A glutamate projected from a helix of TsgA13, a putative ABC transporter glucose-binding protein from Haloferax volcanii, on a surface where acidic side chains mingled with aromatic ones. A 123-residue nanobody was varied against this target, with a script making swaps in the best design so far, called the reference. All structures and binding outcomes were computed, and none was measured.

Target sequence: TGGDTGDTDDTEASETTASEGTTSGTTTGDVETTDGGGPSEGETVNAAWVYISEIGDLGWSWAHDQARQAVDEQYDWLETEYTEAVAPSDSERVFEQYAQGDVDVIFGTTFGYQDPMYAVAEDYPDTVFEHATGYRTRENMGRYMGRIYEPRYLAGQATGMVTENNTIGYVAAFPIPEVVRSINAMALGARSVNPEATFKVRWVNAWFDPPTAREAANALIDEGCDVIAQEQDSPAAVRAASDAGVWTSGYNAPMGQFGGENYLISPIWDWTEFYGPTLESLHEGSWEADAFWGGMETGVPMLDEWGPNVSQEVKDQVAATEEQILNDELDVWAGSAFEGESDEFLFQEMSSFVEGVEGEVPS

Starting nanobody: EVQLVESGGGLVQPGGSLRLSCAASGFTFRSYRMYWVRQAPGKGLEWVSEISTGGSLTKYPDSVKGRFTISRDNAKNTLYLQMNSLRPEDTAVYYCARGSPYYQWGSGTFDYRGQGTLVTVSS

In silico complex, binder last:
Amino acid sequence: TGGDTGDTDDTEASETTASEGTTSGTTTGDVETTDGGGPSEGETVNAAWVYISEIGDLGWSWAHDQARQAVDEQYDWLETEYTEAVAPSDSERVFEQYAQGDVDVIFGTTFGYQDPMYAVAEDYPDTVFEHATGYRTRENMGRYMGRIYEPRYLAGQATGMVTENNTIGYVAAFPIPEVVRSINAMALGARSVNPEATFKVRWVNAWFDPPTAREAANALIDEGCDVIAQEQDSPAAVRAASDAGVWTSGYNAPMGQFGGENYLISPIWDWTEFYGPTLESLHEGSWEADAFWGGMETGVPMLDEWGPNVSQEVKDQVAATEEQILNDELDVWAGSAFEGESDEFLFQEMSSFVEGVEGEVPS
Amino acid sequence: EVQLVESGGGLVQPGGSLRLSCAASGFTFRSYRMYWVRQAPGKGLEWVSEISTGGSLTKYPDSVKGRFTISRDNAKNTLYLQMNSLRPEDTAVYYCARGSPYYQWGSGTFDYRGQGTLVTVSS
Repeated sequence: TGGDTGDTDDTEASETTASEGTTSGTTTGDVETTDGGGPSEGETVNAAWVYISEIGDLGWSWAHDQARQAVDEQYDWLETEYTEAVAPSDSERVFEQYAQGDVDVIFGTTFGYQDPMYAVAEDYPDTVFEHATGYRTRENMGRYMGRIYEPRYLAGQATGMVTENNTIGYVAAFPIPEVVRSINAMALGARSVNPEATFKVRWVNAWFDPPTAREAANALIDEGCDVIAQEQDSPAAVRAASDAGVWTSGYNAPMGQFGGENYLISPIWDWTEFYGPTLESLHEGSWEADAFWGGMETGVPMLDEWGPNVSQEVKDQVAATEEQILNDELDVWAGSAFEGESDEFLFQEMSSFVEGVEGEVPS
Repeated sequence: EVQLVESGGGLVQPGGSLRLSCAASGFTFRSYRMYWVRQAPGKGLEWVSEISTGGSLTKYPDSVKGRFTISRDNAKNTLYLQMNSLRPEDTAVYYCARGSPYYQWGSGTFDYRGQGTLVTVSS
């Protein structure tokens, strides 16, 4: 088929609103006589994003900022701004500056912003706060995250099908439940199609450290891993695998350009599927604090495009499993030590590896 | 290869309804914004609807807003357009079209469309 000459007129706002109905959390501070959080119905919404890293990193902050740009284009009633490279220790000041100004909603995009945002939210009850990856809420402070372990499981199947050495390397960030969960899901996926698959993990102890991530990837390759996966805020491990001619799966952002001929597929984020409905609810005056925990059915956690040399057999296997996930027919954790665990446990408590992952999670 | 196959068109009286479907293959459907566009006889292409990758954001021009509903089923790689309260001016060939992937903001165009399905609204 060919391309099309027509341009899309994008001035009309979406009719769809999505608000996860949950009563707001308890506010413990002295709340002044205000009308509640957020702007009045139908008014301009001023939104600010606070990022842990630079938006050009092709990682976590990049993914959030792509969505900011998209909603900025989508809604003529929305004004957006952002502050990048904000260390957690500086974040309280940045949140306060926004809350003191014209900003109606503040999105804090990393775990380390939790306590600073929680404190500022108490002092500014008329401002709405949304915190990615956290676990605390207030009447004016929601939280959000996606079940990235679902596309991790799917990418895992691809790794299990392509490995010849049955040994897959994982360049990991920190030994925290978020990362352990991703490693376990990828291993379960791989072993669902290849029971002989094993995973070797190397911990960078940073979200962003390209030199160390590259060294970790190369060390895993030297140990016999013929597939490299990673959980980093840069493409460094993917580039290292590509340079070595080894299959690779990235994270956060589409990484086909970095993996080249050996690219498999990556778990990535489309935050527009959260930010769009959330901002519409603010514009409509219906926003309520909630604990968003969305899977692939929401479109927030997803897979990018397949690499150029991935076989149809792999694509078909992953597609069949993805259909099961989307239809709520597959429990990623079934048959594992974590079968039947609550979402709260999966989010906050997972600290050990499933069968097939070498070693133990560091304490 | 990318394939988009529309179906569900036909002849309908004014005020009637039709549901169009588009079966997608050869690409990762869930990763792309999708469009319906149409071409009335002797006219250029007209944008009819847009839907985000997860389906949470939809957009319509005033000419069809309130009457047409776009949806997608990412598990089945299928895009839909429910058309209600059809009018003679809705007569056109309707095309399913693939937009930019999520990470290529600002491209503004779509790169593939299907063969189309004819909708004729007349007494």

Residues were numbered sequentially along each chain, without an antibody numbering scheme.

## Trial 1: G99D and P101T

The variant carrying G99D and P101T was predicted to bind probably less tightly than the starting design. The swaps put a carboxylate in place of a flexible glycine and removed a rigid proline, both in the third binding loop, CDR3. Neither design could be placed reliably on the target, so contacts offered no explanation. The start remained the reference.

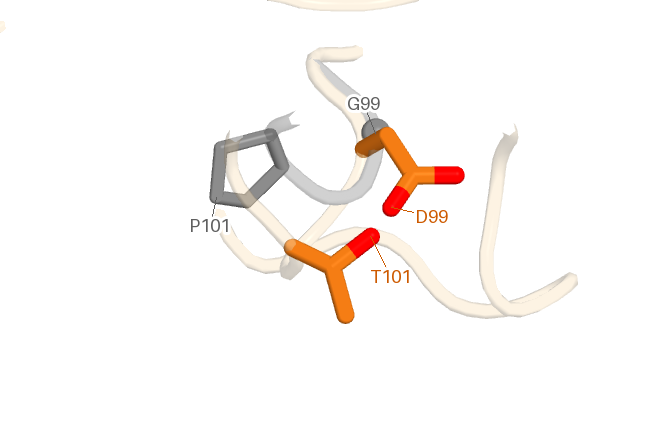
G99D and P101T, with the old binder laid onto the new pose, old side chains gray and new ones orange; target residues, blue in close-ups, lay too far away to be drawn. In every panel, a dashed line is a polar contact in that particular model; the description keeps to bonds found in a majority of the models.

## Trial 2: P61A, K65E, P101T and T109E

Together, P61A, K65E, P101T and T109E were a predicted winner by a wide margin, and all entered the reference. The nanobody now adopted a credible pose. Its S52 and the backbone of G54 hydrogen-bonded to target E273, the helical glutamate, while its Y102 and W105 lay against the target.

Yet none of the new residues, whether in the framework (A61, E65) or CDR3 (T101, E109), touched the target consistently. The benefit was presumably indirect, perhaps through backbone freedom gained by removing prolines, and no single swap could be credited.

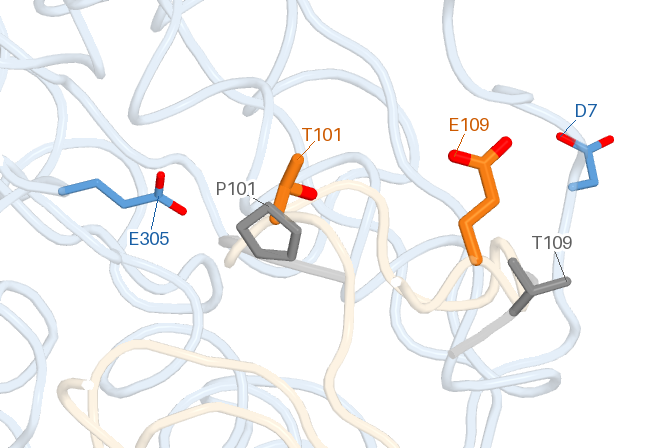
P101T and T109E, shown with target D7 and E305.

## Trial 3: G54D and W105Y

The G54D and W105Y variant was expected to bind far less tightly than the reference, and was dropped. Beforehand, binder G54 had offered its backbone to target E273, and binder W105 had rested on target A70, E73 and Q74, hydrogen-bonding to the last. Afterwards, no dependable pose remained. An aspartate beside the target's glutamate could have been repelled, and tyrosine may have covered the helix less well than the larger indole. The trial did not separate these possibilities.

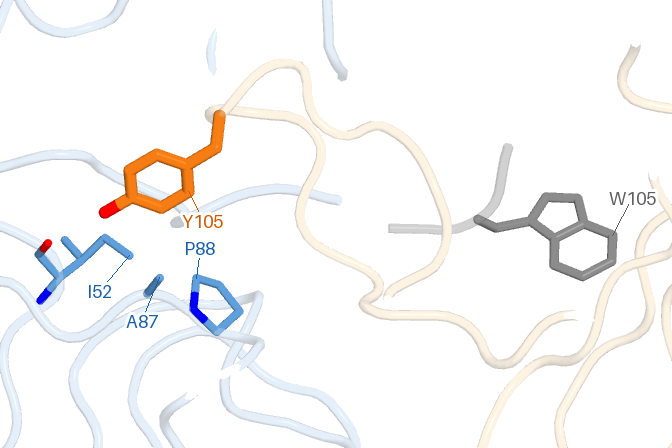
W105Y, with the old binder laid onto the new pose and target I52, A87 and P88 drawn.

## Trial 4: Y102W, E109D and Y112S

For Y102W, E109D and Y112S, the computed binding outlook was neutral, and the reference stood. Binder Y102 had lain against target P254, I268, D270 and M302 and hydrogen-bonded to the backbone of W269. Tryptophan extended that packing to target W62 and W269 but gave up the hydrogen bond, plausibly an even trade. Binder positions 109 and 112 had no lasting contact before or after, while binder L57 gained one with target Q74.

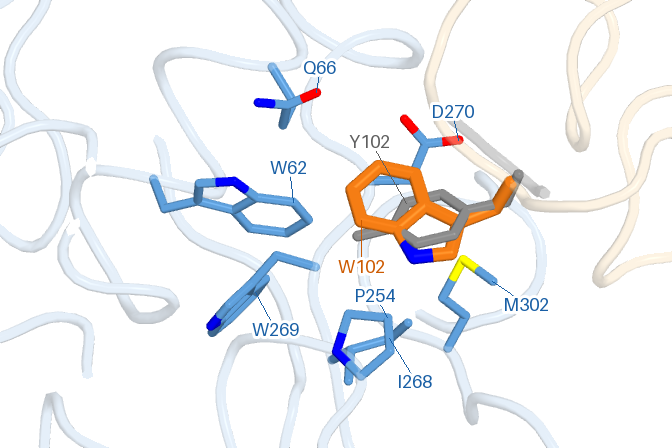
Y102W among target W62, Q66, P254, I268, W269, D270 and M302.

## Trial 5: T28I, S52N and Y102W

The verdict on T28I, S52N and Y102W was far better predicted binding, and this variant became the reference. The pose shifted. In CDR1, where T28 had lacked a steady partner, I28 packed against target E305 and W306 and made a backbone hydrogen bond to E305. In CDR2, serine had bonded to target E273, and the longer asparagine reached T272 as well. Binder W102 settled against target W62, Q66, P254, D270 and M302, without tyrosine's bond to W269.

New hydrophobic contact and wider hydrogen bonding were both plausible contributors, although their shares could not be told apart here.

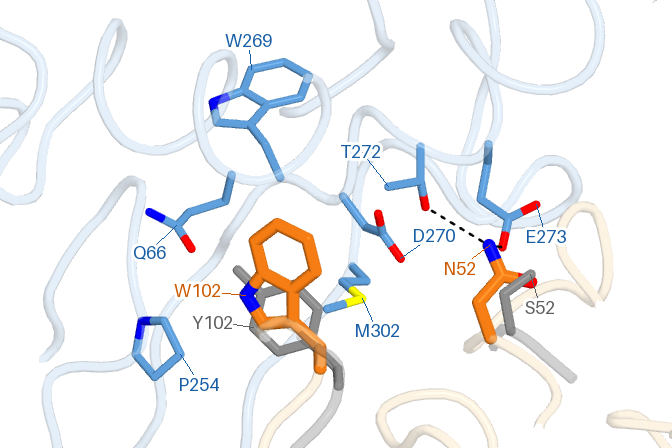
Y102W and S52N, with target Q66, P254, W269, D270, T272, E273 and M302.

## Trial 6: S100K and E109D

With S100K and E109D, the modelled binder performed like the reference, and neither swap was kept. Binder position 100 stayed without a regular partner. In a shifted pose, the previously unengaged position 109 touched and hydrogen-bonded to target T1, and the framework met target G2 and G6. Meanwhile, binder W102 lost target W62, P254 and M302. Contacts with a probably flexible terminus may merely have offset that loss.

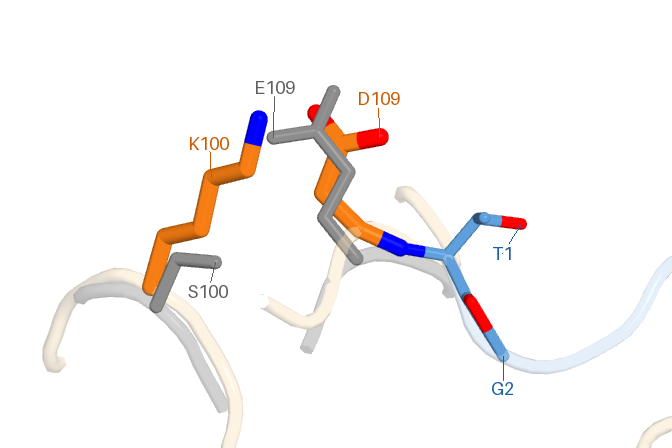
E109D and S100K, shown with target T1 and G2.

## Trial 7: Q104L

The Q104L complex was predicted to be less tight than that of the reference, which was retained. Glutamine and leucine alike only grazed target Q66, so local contacts explained little. The pose moved, however: binder T53 lost its hydrogen bond to target E273, and binder S56 lost its bond to the T272 backbone and its packing on E273. Gains elsewhere, including a salt bridge from binder R30 to target E323, apparently did not repay the disturbance of CDR2.

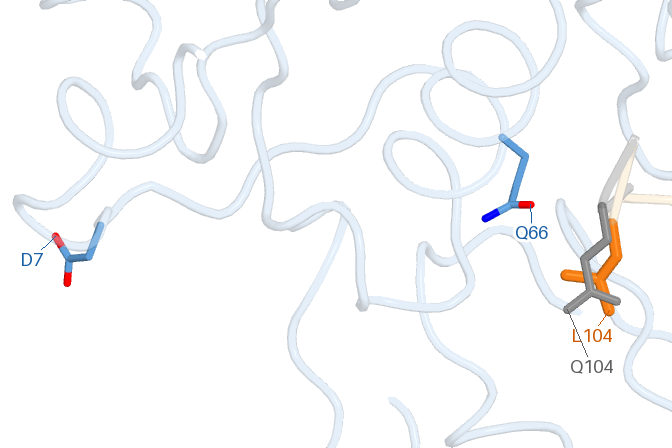
Q104L, shown with target D7 and Q66.

## Trial 8: I28V

I28V was a heavy loser in predicted binding and was discarded. Valine kept the backbone hydrogen bond and packing with target E305 but, being a carbon shorter, no longer reached W306. Binder Y32 also lost its packing on target E305, as did binder W105 on target Q74. Binder K59 gained contact with target E73, while binder D62 came near the like charges of target E12 and E15.

This lone swap showed how much position 28 mattered, and suggested that isoleucine's reach to the target's indole helped seat the wider interface.

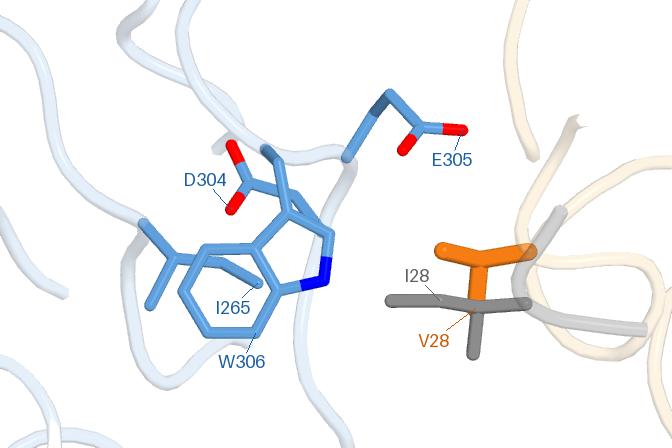
I28V beside target I265, D304, E305 and W306.

## Trial 9: R98K and E109D

The R98K and E109D variant was expected to bind slightly more tightly, and it became the reference. Both swaps preserved charge in a smaller side chain. Binder R98 had just brushed target E305, whereas K98 had no persistent contact, and position 109 had none in either form. Binder W102 lost its contact with target P254. These changes did not explain the small gain.

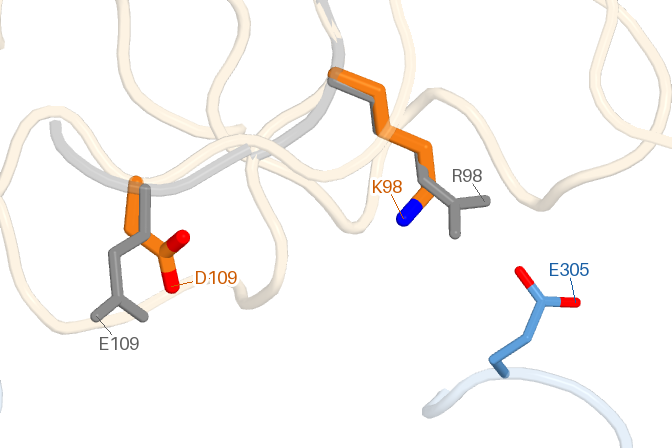
R98K and E109D, shown with target E305.

## Trial 10: L57F

For L57F, the computed binding outlook was negative, so leucine stayed. Binder L57 had fitted against target Y75 and T272, and phenylalanine added A70, V71, Q74 and G276. Binder K59 also gained packing on target E73. However, binder N52 and S56 lost their hydrogen bonds to target T272, and S56 no longer rested on E273. The larger ring seemed to gain surface at the expense of the polar contacts beside it.

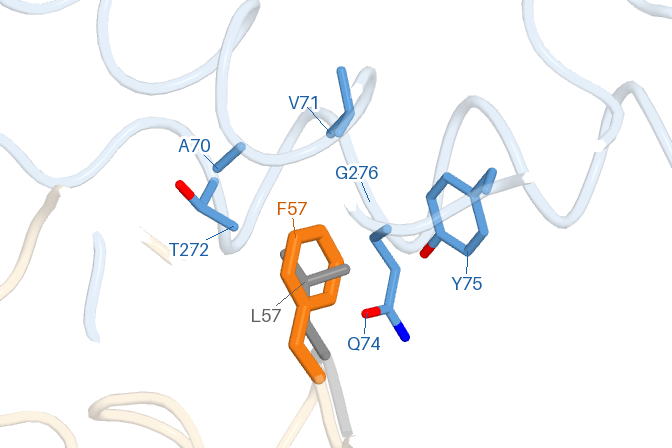
L57F among target A70, V71, Q74, Y75, T272 and G276.

## Trial 11: I28T, N52T and D109T

In short, I28T, N52T and D109T gave far worse predicted binding, and the reference held. Binder I28 had engaged target E305 and W306, binder N52 had bonded to target T272 and E273, and D109 had lacked a stable partner. The variant could not be positioned with confidence. Threonine was perhaps too small and polar at 28 and too short at 52, but there were no reliable new contacts against which to check this.

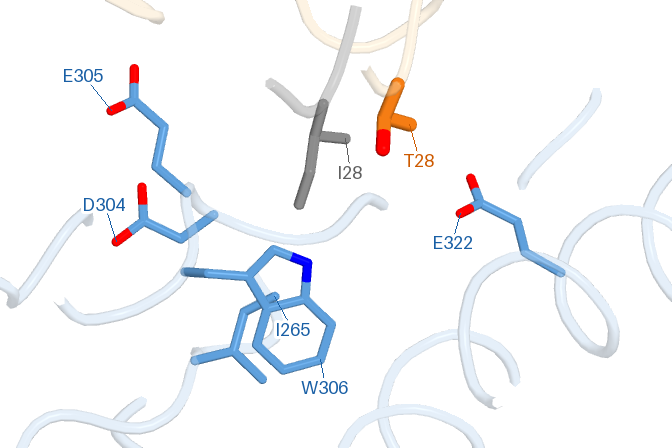
I28T, shown with target I265, D304, E305, W306 and E322.

## Trial 12: I28T, N52S and D109T

With I28T, N52S and D109T, the modelled binder fell far short of the reference and was set aside. All three swaps restored starting residues. In a shifted pose, binder T28 lost target E305 and only skimmed W306. Binder S52 kept the bond to target E273 but not to T272, while the backbone of binder T53 gained a bond to E273. The result fitted the sensitivity of position 28 seen with valine, though the other swaps may have contributed.

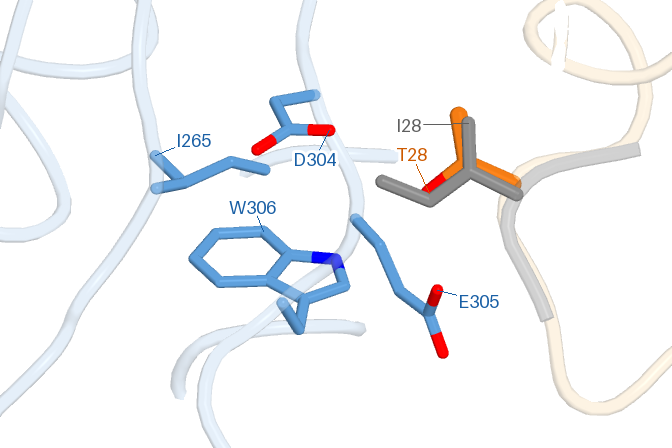
I28T beside target I265, D304, E305 and W306.

## Trial 13: N52S, S100Y and Y112S

The complex bearing N52S, S100Y and Y112S was predicted to hold less tightly, leaving the reference unchanged. Binder S52 again bonded to target E273 without reaching T272, and the backbone of binder T53 again picked up E273. Binder positions 100 and 112 made no sustained contact in either design. The missing T272 bond was the most visible cost, although indirect effects of the CDR3 swaps remained possible.

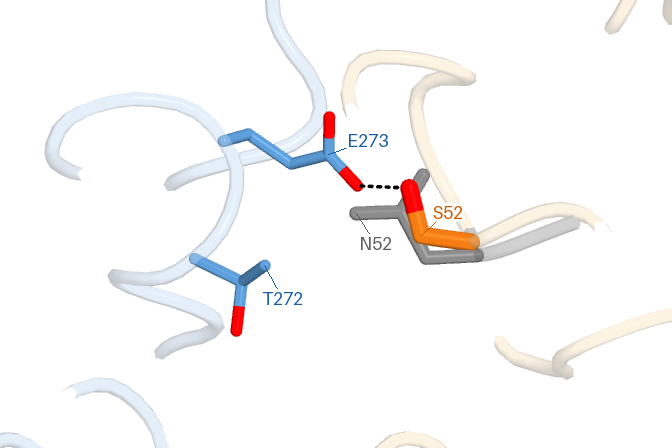
N52S beside target T272 and E273.

## Trial 14: S31T, N52S and S100K

The combination of S31T, N52S and S100K was a narrow loser in predicted binding and was not adopted. Binder T31 preserved serine's hydrogen bond to the backbone of target L303, as another hydroxyl side chain might, and position 100 remained unengaged. Binder S52 once more held target E273 but missed T272, and the added bond from the binder's T53 backbone to E273 recurred. The repeated pattern suggested a preference for asparagine, although N52S was never tried alone.

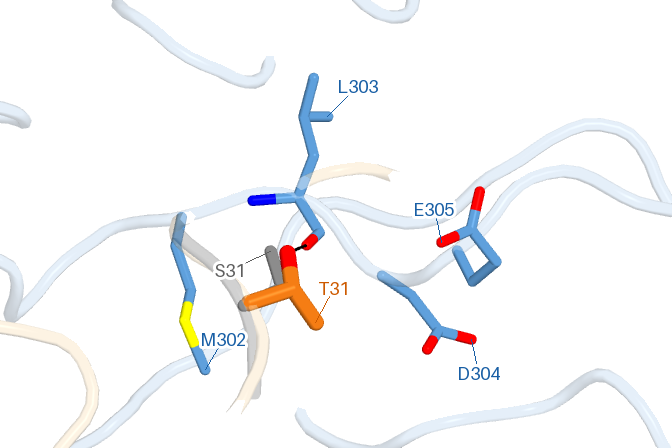
S31T beside target M302, L303, D304 and E305.

## The design and its site

The best design came from trial 9, with a confidently modelled interface and far better predicted binding than the start. It carried T28I, S52N, P61A, K65E, R98K, P101T, Y102W and T109D.

Final sequence: EVQLVESGGGLVQPGGSLRLSCAASGFIFRSYRMYWVRQAPGKGLEWVSEINTGGSLTKYADSVEGRFTISRDNAKNTLYLQMNSLRPEDTAVYYCAKGSTWYQWGSGDFDYRGQGTLVTVSS

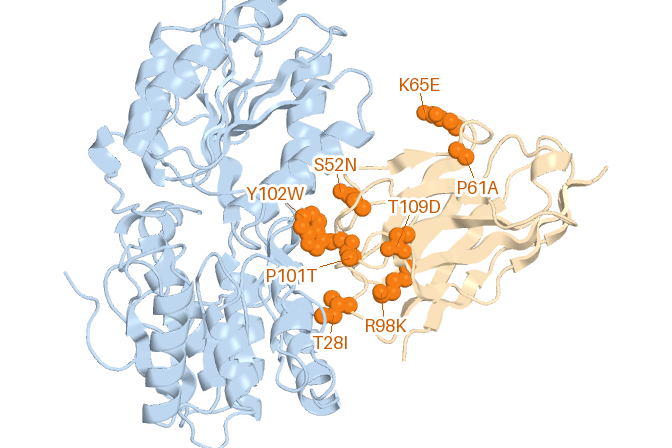
The whole final complex, with the target pale blue, the binder pale orange and side chains that differ from the start as orange spheres.

The predictions favored a compact, polar CDR2 around target E273. The binder's N52, T53 and S56 and the backbones of G54 and G55 all hydrogen-bonded to that glutamate, with N52 and S56 also holding target T272. Beside them, leucine suited binder position 57 better than phenylalanine.

In CDR1, they favored isoleucine at 28, hydrophobic and long enough to reach target W306, accompanied by hydroxyl groups at 31 and 32 for target L303 and E305. Aromatic residues carried the CDR3 contacts: binder W102 and Y103 lay on target W62 and Q66, and binder W105 on A70, E73 and Q74, though neither tryptophan was tested alone. Binder R30 and K59 supplied positive partners for target E322 and E73, respectively.

The changes to avoid, by these predictions, were a shorter side chain at binder position 28, leucine at 104, an acid at 54 combined with a smaller ring at 105, and added bulk at 57 that came at the cost of hydrogen bonds from CDR2.